Sequence swaps in a nanobody modelled against a DUF1659 domain-containing protein

The target is a DUF1659 domain-containing protein from Bacillaceae.

Target sequence: MENVQKINSQLQLLFVTGIDEHGEEVISRRSYNNVKPEAEDDAVIAVAQVLSQLRQDPLYEALRNDQSLLLDNE
Starting nanobody (VHH) sequence: QVQLQESGGGLVQAGGSLRLSCAASGNIFSNNAVGWYRQAPGKERELVAGITRFGGPLYADSVKGRFTISRDNAKNTVYLQMNSLKPEDTAVYYCAVNLGSGRFSASRADYWGQGTQVTVSS

Structure prediction before any mutation:
Amino acid sequence: MENVQKINSQLQLLFVTGIDEHGEEVISRRSYNNVKPEAEDDAVIAVAQVLSQLRQDPLYEALRNDQSLLLDNE
Amino acid sequence: QVQLQESGGGLVQAGGSLRLSCAASGNIFSNNAVGWYRQAPGKERELVAGITRFGGPLYADSVKGRFTISRDNAKNTVYLQMNSLKPEDTAVYYCAVNLGSGRFSASRADYWGQGTQVTVSS
Repeated sequence: MENVQKINSQLQLLFVTGIDEHGEEVISRRSYNNVKPEAEDDAVIAVAQVLSQLRQDPLYEALRNDQSLLLDNE
Repeated sequence: QVQLQESGGGLVQAGGSLRLSCAASGNIFSNNAVGWYRQAPGKERELVAGITRFGGPLYADSVKGRFTISRDNAKNTVYLQMNSLKPEDTAVYYCAVNLGSGRFSASRADYWGQGTQVTVSS
């Protein structure tokens, strides 16, 4: 029984822009709202890698944030 | 059980080159961040170069343009090519893998090698 409907999806790309004076990586975030909720993770990852190739800073992490509506199917 | 082993260290004259290798006993480098760190006597261990789980390299400012990190997933090996070496590059060099967070902070790495000594003479 499907009581859950994925209604929003956001892609976050984290890029490393440098290393600070304490030896910690410096992170820059780029968010892409309105990703199709039903888009396959493999397709989203492929897009993330293509987008990362347009930047000089290396891709550090790719995160997908999903929001689901909880339904009562009475 | 994962083991990391550095090799390729040694004594070299200033201006010279060395290539360090970090071999893993298993397939641990695919999809994980890998870093090279160094520690000189009396100093904190510092990140020198890293390669993100997506294969992108990053470098500390002190080595940028002189060092190149690379990864060969088929050989379970990560390399650090060190060119134009300076006496201040003298240190024990360690490779490390962070499985969870992907962070390169020395305090957060999950697996460390035993280290390889690099000594650069004037």

All structures and binding outcomes below were computed, and none was measured in an assay. Residues are numbered sequentially along each chain.

Trial 1. The swaps were A to P at position 33 (CDR1), F to Y at position 54 (CDR2), and S to R at position 101 and F to L at position 104 (both CDR3). Together they improved predicted binding, and all four were carried into the working design. F54 had lain against target Q49, L59, Y60 and E61; Y54 kept the last three and added a side-chain hydrogen bond to the backbone of A62. S101 had made only slight contact with Y60 and E61, whereas R101 formed a salt bridge with E61 and packed on L63. L104 kept its backbone hydrogen bond to E25 but gave up the packing of F104 on E25 and Y60. A plausible reason for the gain is the added polar and charged pairing, though the four swaps were not separated.

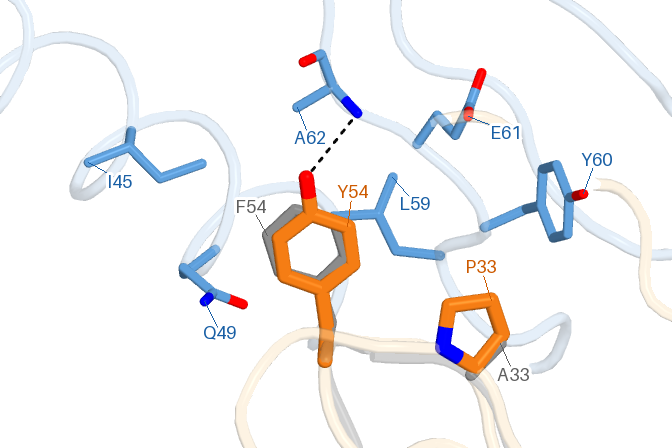
F to Y at position 54 and A to P at position 33, near target residues L59, Y60, E61 and A62; the old side chains are gray, the new ones orange and the target's residues blue. Dashes in these pictures mark polar contacts in a single prediction; the text follows the consensus of the predictions, so the two can differ.

Trial 2. L to F at position 58 (CDR2) was combined with L to V at position 99 (CDR3). Predicted binding became much stronger, and both swaps joined the working design. L58 had packed on V16 and I19, in the target's strands. F58 held both and reached E25 and Y60 as well, probably because its larger aromatic ring covers more surface. Position 99 had no steady target contact before or after, so the contacts point to position 58 without proving its share.

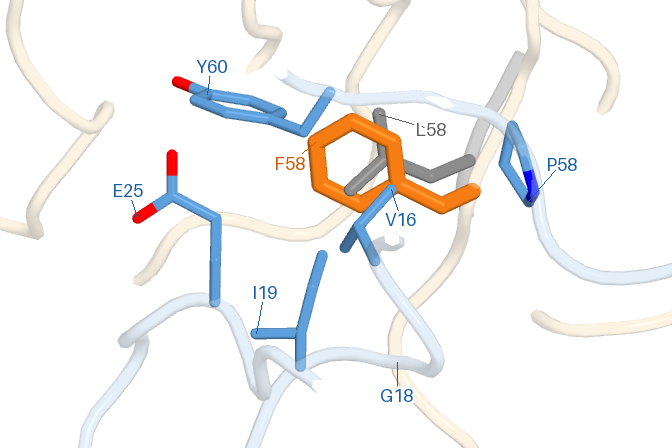
L to F at position 58, with target residues V16, I19, E25 and Y60 drawn.

Trial 3. Here the swaps were Y to F at position 54 and R to A at position 101. Predicted binding was essentially unchanged, and the working design stayed as it was. F54 still packed on target L59, Y60 and E61, but without the tyrosine hydroxyl it lost the hydrogen bond to the backbone of A62. A101 lost the salt bridge with E61. Neither polar contact therefore appears indispensable on its own, perhaps because the aromatic packing at position 54 survived.

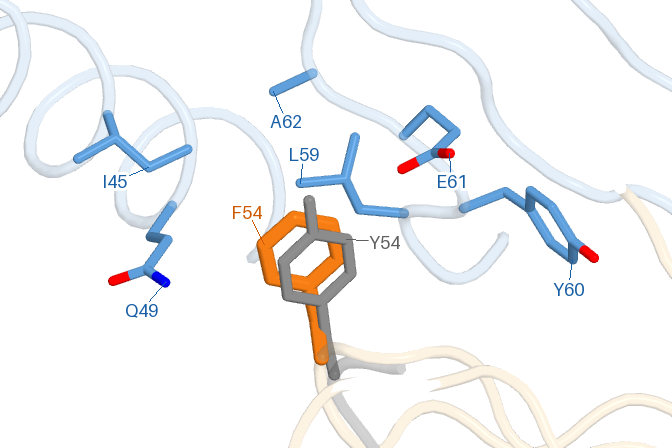
Y to F at position 54, with target residues L59, Y60, E61 and A62 drawn.

Trial 4. Four swaps were made: Y to R at position 54, F to M at position 58, R to Y at position 103 and L to M at position 104. Predicted binding was greatly reduced, and none was kept. The model no longer settled on a reliable placement, so the new contacts cannot be read. What was at stake is clear: Y54 and F58 supplied aromatic packing, R103 a salt bridge with target E25, and L104 backbone hydrogen bonds to E25 and Y60. Losing two aromatic rings at once may have contributed, but no single swap can be blamed.

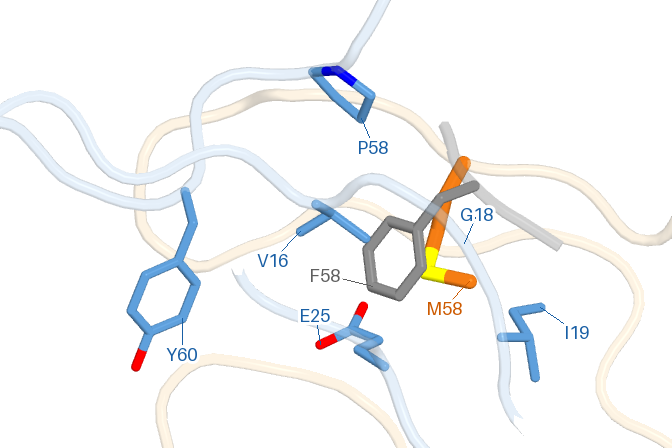
F to M at position 58, with target residues V16, I19, E25 and Y60 drawn.

Trial 5. Three CDR3 swaps came together: N to T at position 98, R to M at position 103 and A to V at position 106. Predicted binding was improved, and all three entered the working design. R103 had bonded to the backbone of target E25 and formed a salt bridge with its side chain; M103 merely packed on E25. L104 now packed on E25 too, and R101 on E61. Position 98 had no steady target contact, and position 106 went from slight contact to none. The contacts do not explain why losing a salt bridge should accompany a gain.

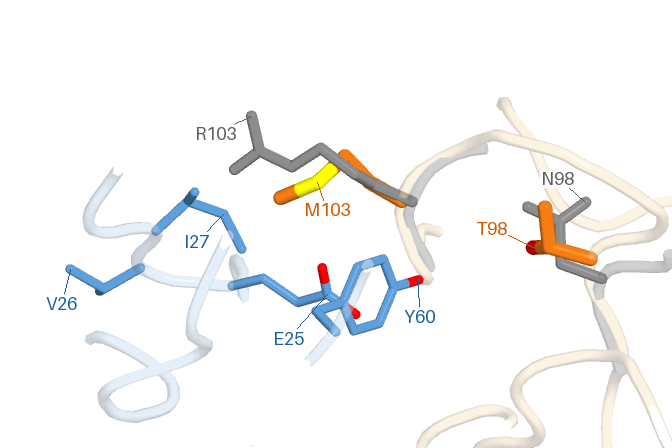
R to M at position 103 and N to T at position 98, with target residues E25, V26, I27 and Y60 drawn.

Trial 6. P to R at position 33 was paired with P to V at position 57 (CDR2). Predicted binding was weaker, and the working design was retained. P33 had simply packed on target Y60. R33 did more locally, with hydrogen bonds to Y60 and a salt bridge with E61, yet R101 lost its own salt bridge and packing on E61, and F58 lost Y60. Two arginines competing for one acidic residue would fit this result. Position 57 touched P58 only lightly in both versions.

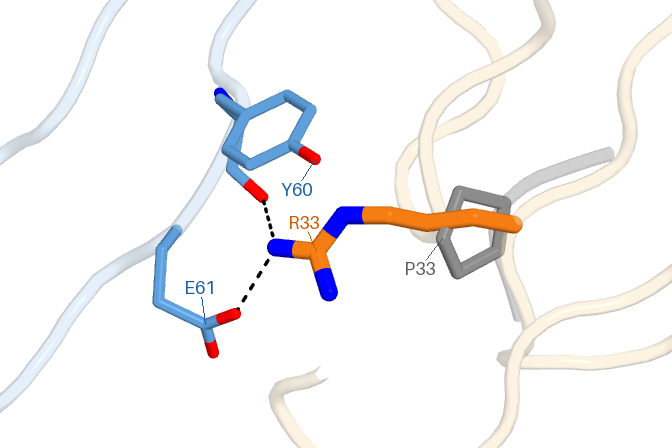
P to R at position 33, with target residues Y60 and E61 drawn.

Trial 7. Three CDR2 residues were changed: T to I at position 52, Y to G at position 54 and Y to F at position 59. The result was much weaker predicted binding, and the swaps were dropped. No dependable pose emerged to compare. In the working design, T52 used its side chain to hydrogen-bond the backbone of target L59, and Y54 packed on L59, Y60 and E61. Isoleucine cannot make that hydrogen bond and glycine has no side chain to pack, a likely but unseparated pair of losses. Y59 had only grazed G18 and I19.

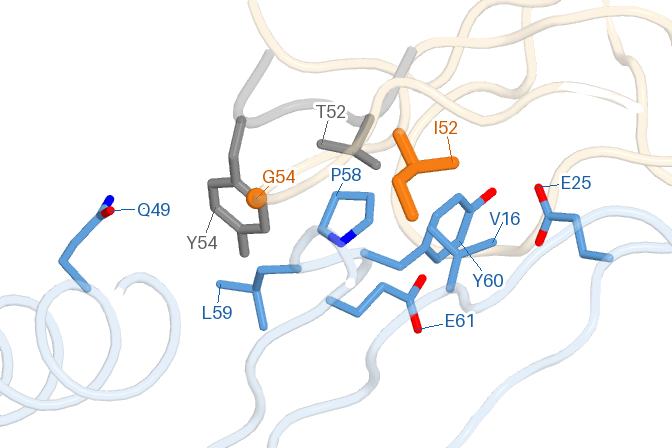
T to I at position 52 and Y to G at position 54, laid onto the earlier design's pose, with target residues P58, L59, Y60 and E61 among those drawn.

Trial 8. The swaps were N to G at position 31 (CDR1), P to N at position 33, Y to F at position 54 and L to F at position 104. Predicted binding fell sharply, and nothing was carried forward. N33 made only slight contact with target Y60, where P33 had packed. F54 lost E61 and the bond to A62. F104 gained packing on Y60, but elsewhere F58 lost both E25 and Y60, and R53 lost its salt bridge with E61. One possible reading is that the bulkier F104 crowded F58 away from shared ground. Position 31 had no steady target contact.

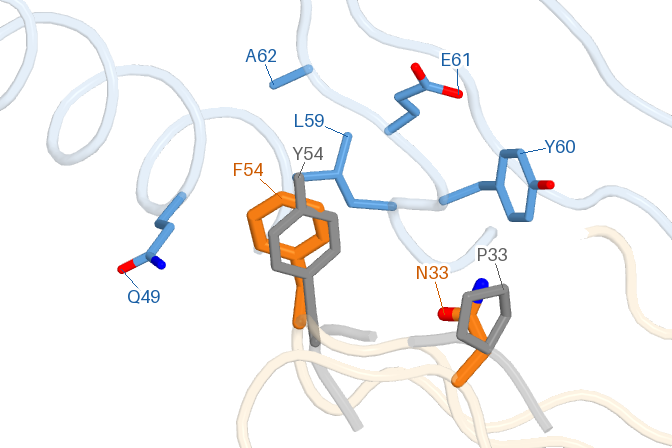
Y to F at position 54 and P to N at position 33, with target residues L59, Y60, E61 and A62 drawn.

Trial 9. N to G at position 31, Y to F at position 54, M to R at position 103 and L to F at position 104 were tried together. Predicted binding was again far weaker, leaving the working design in place. R103 regained a salt bridge and a side-chain hydrogen bond with target E25, and F104 packed on E25 and Y60. Against that, P33 and F58 both lost Y60, and the backbone of G102 lost its hydrogen bond to E61. Restoring charge pairing at E25 evidently did not offset the other changes, whose individual costs remain unknown.

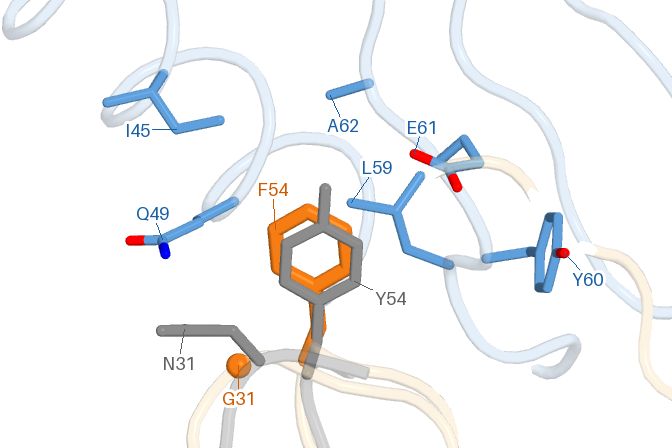
Y to F at position 54 and N to G at position 31, with target residues L59, Y60, E61 and A62 drawn.

Trial 10. This set held P to A at position 33, Y to F at position 54 and M to R at position 103. It greatly reduced predicted binding and was not adopted. A33 still packed on target Y60, and F54 kept L59, Y60 and E61 while losing the bond to A62. R103 packed on E25 and I27 but formed no salt bridge this time, and G102 lost its backbone hydrogen bond to E61. These modest contact changes do not account for so large a drop.

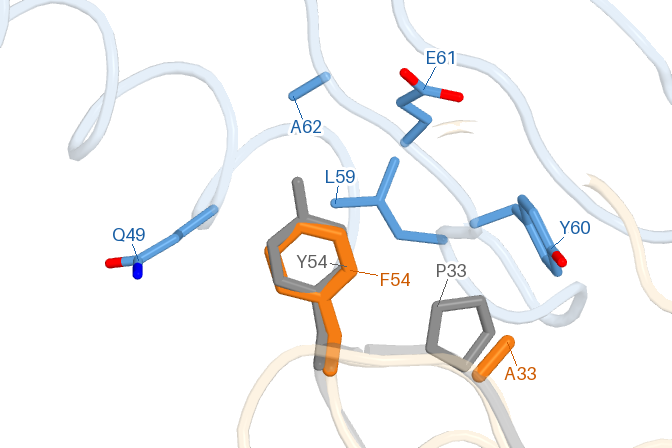
Y to F at position 54 and P to A at position 33, with target residues L59, Y60, E61 and A62 drawn.

Trial 11. F to L at position 58, R to S at position 101 and L to F at position 104 were combined. Predicted binding was much weaker, so the working design stood. L58 kept target V16 and I19 but lost E25 and Y60, as expected of a smaller side chain. S101 barely reached Y60 and E61, having lost the arginine's salt bridge and its packing on E61 and L63. F104 held its backbone bond to E25 but not the one to Y60. P33 also lost Y60. The loss of aromatic coverage at position 58 is one likely contributor among three swaps.

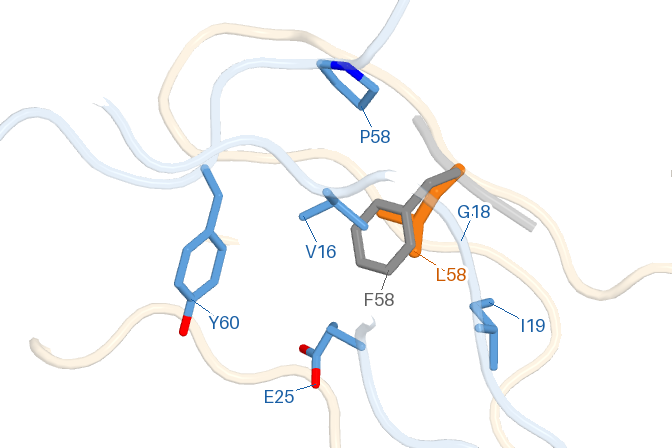
F to L at position 58, with target residues V16, I19, E25 and Y60 drawn.

Trial 12. The swaps were N to G at position 31 and R to E at position 108 (CDR3). Predicted binding was about the same, and the working design was not altered. Neither position had a steady target contact before or after, which fits the lack of effect. Nearby, M103 gained packing on target Y60, while the backbones of G102 and L104 lost hydrogen bonds to E61 and Y60 respectively.

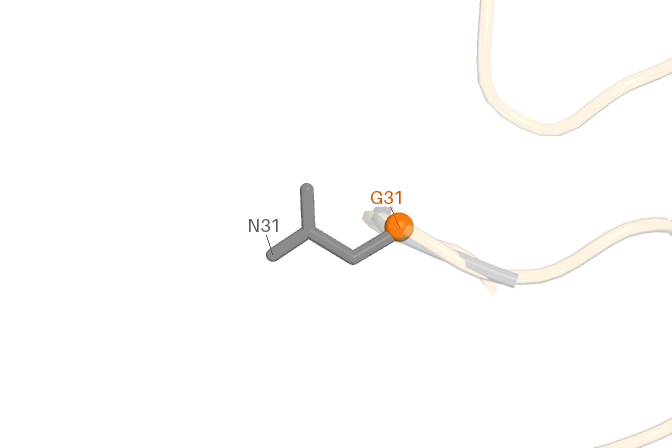
N to G at position 31, with no target residue close enough to be drawn.

Trial 13. G to D at position 55 (CDR2) was joined with R to E at position 108. Predicted binding did not shift appreciably, and neither swap was kept. Both sites again lacked steady target contact. R53 lost its salt bridge with target E61 and G102 its backbone bond there, while Y54 gained I45 and M103 gained Y60. The small gains and losses may roughly cancel.

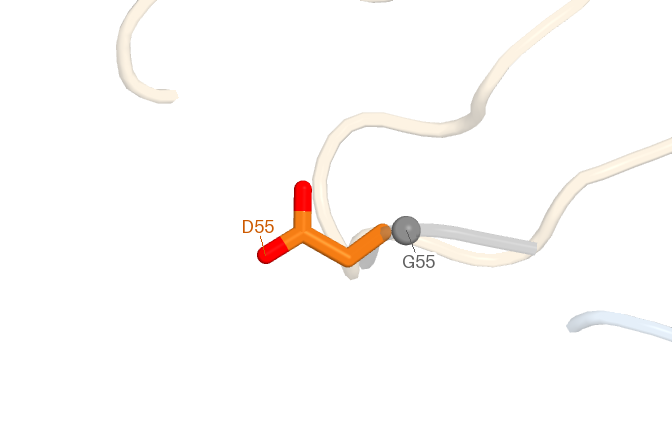
G to D at position 55, with no target residue close enough to be drawn.

Trial 14. Y to D at position 54, Y to R at position 59 and L to F at position 104 were introduced. Predicted binding was drastically reduced, and the swaps were set aside. The model gave no trustworthy pose. Y54 had packed beside target E61, so an aspartate there would both remove the aromatic ring and bring negative charge near negative charge. That is a reasonable inference, though the other two swaps may also have mattered.

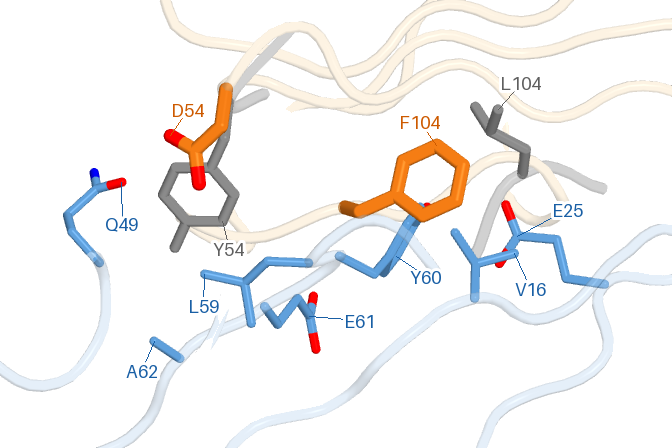
L to F at position 104 and Y to D at position 54, laid onto the earlier design's pose, with target residues E25, L59, Y60 and E61 among those drawn.

Trial 15. Y to D at position 54 and L to F at position 104 were tested with R to K at position 101. Much weaker predicted binding followed, and the working design was unchanged. Once more the placement was unreliable. K101 keeps the positive charge that R101 used against target E61, so charge loss at that position cannot be the cause; the acidic swap at position 54 is a likelier contributor.

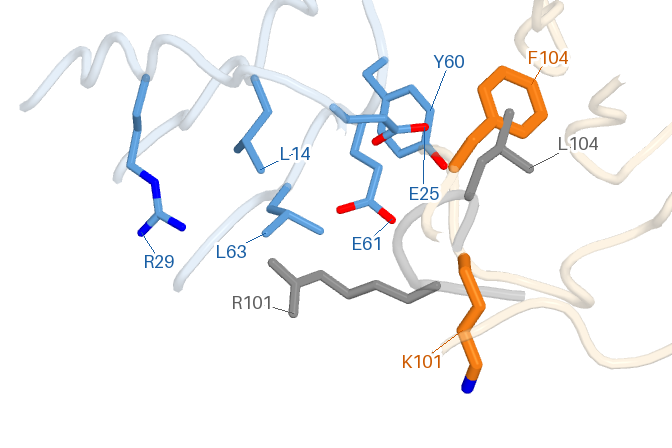
R to K at position 101 and L to F at position 104, laid onto the earlier design's pose, with target residues E25, Y60, E61 and L63 among those drawn.

Trial 16. Four swaps were made: T to S at position 52, G to R at position 56 (CDR2), F to N at position 58 and M to A at position 103. Predicted binding was far weaker, and none was retained. No reliable pose was available. Asparagine is small and polar where F58 had packed on target V16 and I19, a probable mismatch. Alanine also shortens the side chain that lay on E25, and the separate effects cannot be told apart.

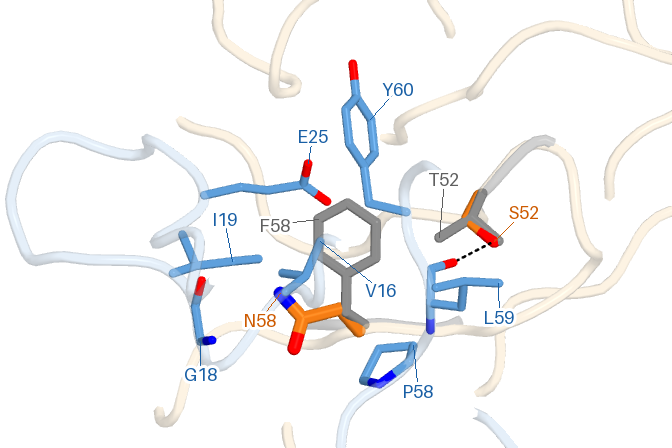
F to N at position 58 and T to S at position 52, with target residues V16, I19, L59 and Y60 among those drawn.

Trial 17. Y to F at position 54, F to L at position 58 and L to F at position 104 were combined. Predicted binding dropped steeply, and the working design was kept. F54 packed widely, on target Q49, L59, Y60, E61 and A62, but L58 retained only I19. P33 lost Y60, A60 lost I19 and R101 lost L63. Good packing at position 54 did not compensate, perhaps because the smaller L58 left nonpolar surface less well covered.

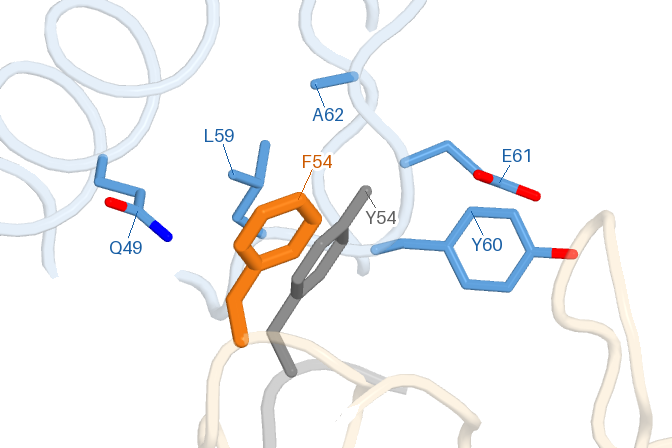
Y to F at position 54, with target residues L59, Y60, E61 and A62 among those drawn.

The best design overall was the working design set in trial 5, with much stronger predicted binding than the starting nanobody. It carries P33, Y54, F58, T98, V99, R101, M103, L104 and V106.

Final sequence: QVQLQESGGGLVQAGGSLRLSCAASGNIFSNNPVGWYRQAPGKERELVAGITRYGGPFYADSVKGRFTISRDNAKNTVYLQMNSLKPEDTAVYYCAVTVGRGMLSVSRADYWGQGTQVTVSS

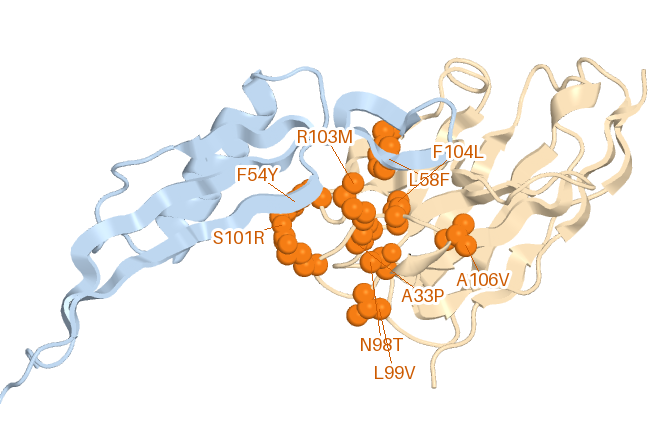
The whole final complex, with the target in pale blue, the binder in pale orange and the side chains that differ from the start as orange spheres.

What this target wants from a binder. The predictions favor a large aromatic side chain at position 58, over target V16, I19, E25 and Y60; leucine, methionine and asparagine there all came with large losses, always alongside other swaps. Position 54 also favors an aromatic ring against L59, Y60 and E61. Tyrosine adds a bond to A62, but phenylalanine was tolerated in one pairing, while arginine, glycine and aspartate appeared only in failed combinations. At position 52, threonine, with its small hydroxyl-bearing side chain, is the safe choice.

In CDR3, leucine is favored at position 104, since every return to phenylalanine accompanied a large loss, and methionine at position 103, though neither was isolated. R101 can pair with E61, yet alanine cost nothing visible in one pairing, so its value is uncertain. Proline suits position 33 beside Y60, and a second arginine competing for E61 is best avoided. Positions 31, 55 and 108 lie away from steady contact and tolerated the swaps tried in trials 12 and 13, so they offer freedom but little predicted gain.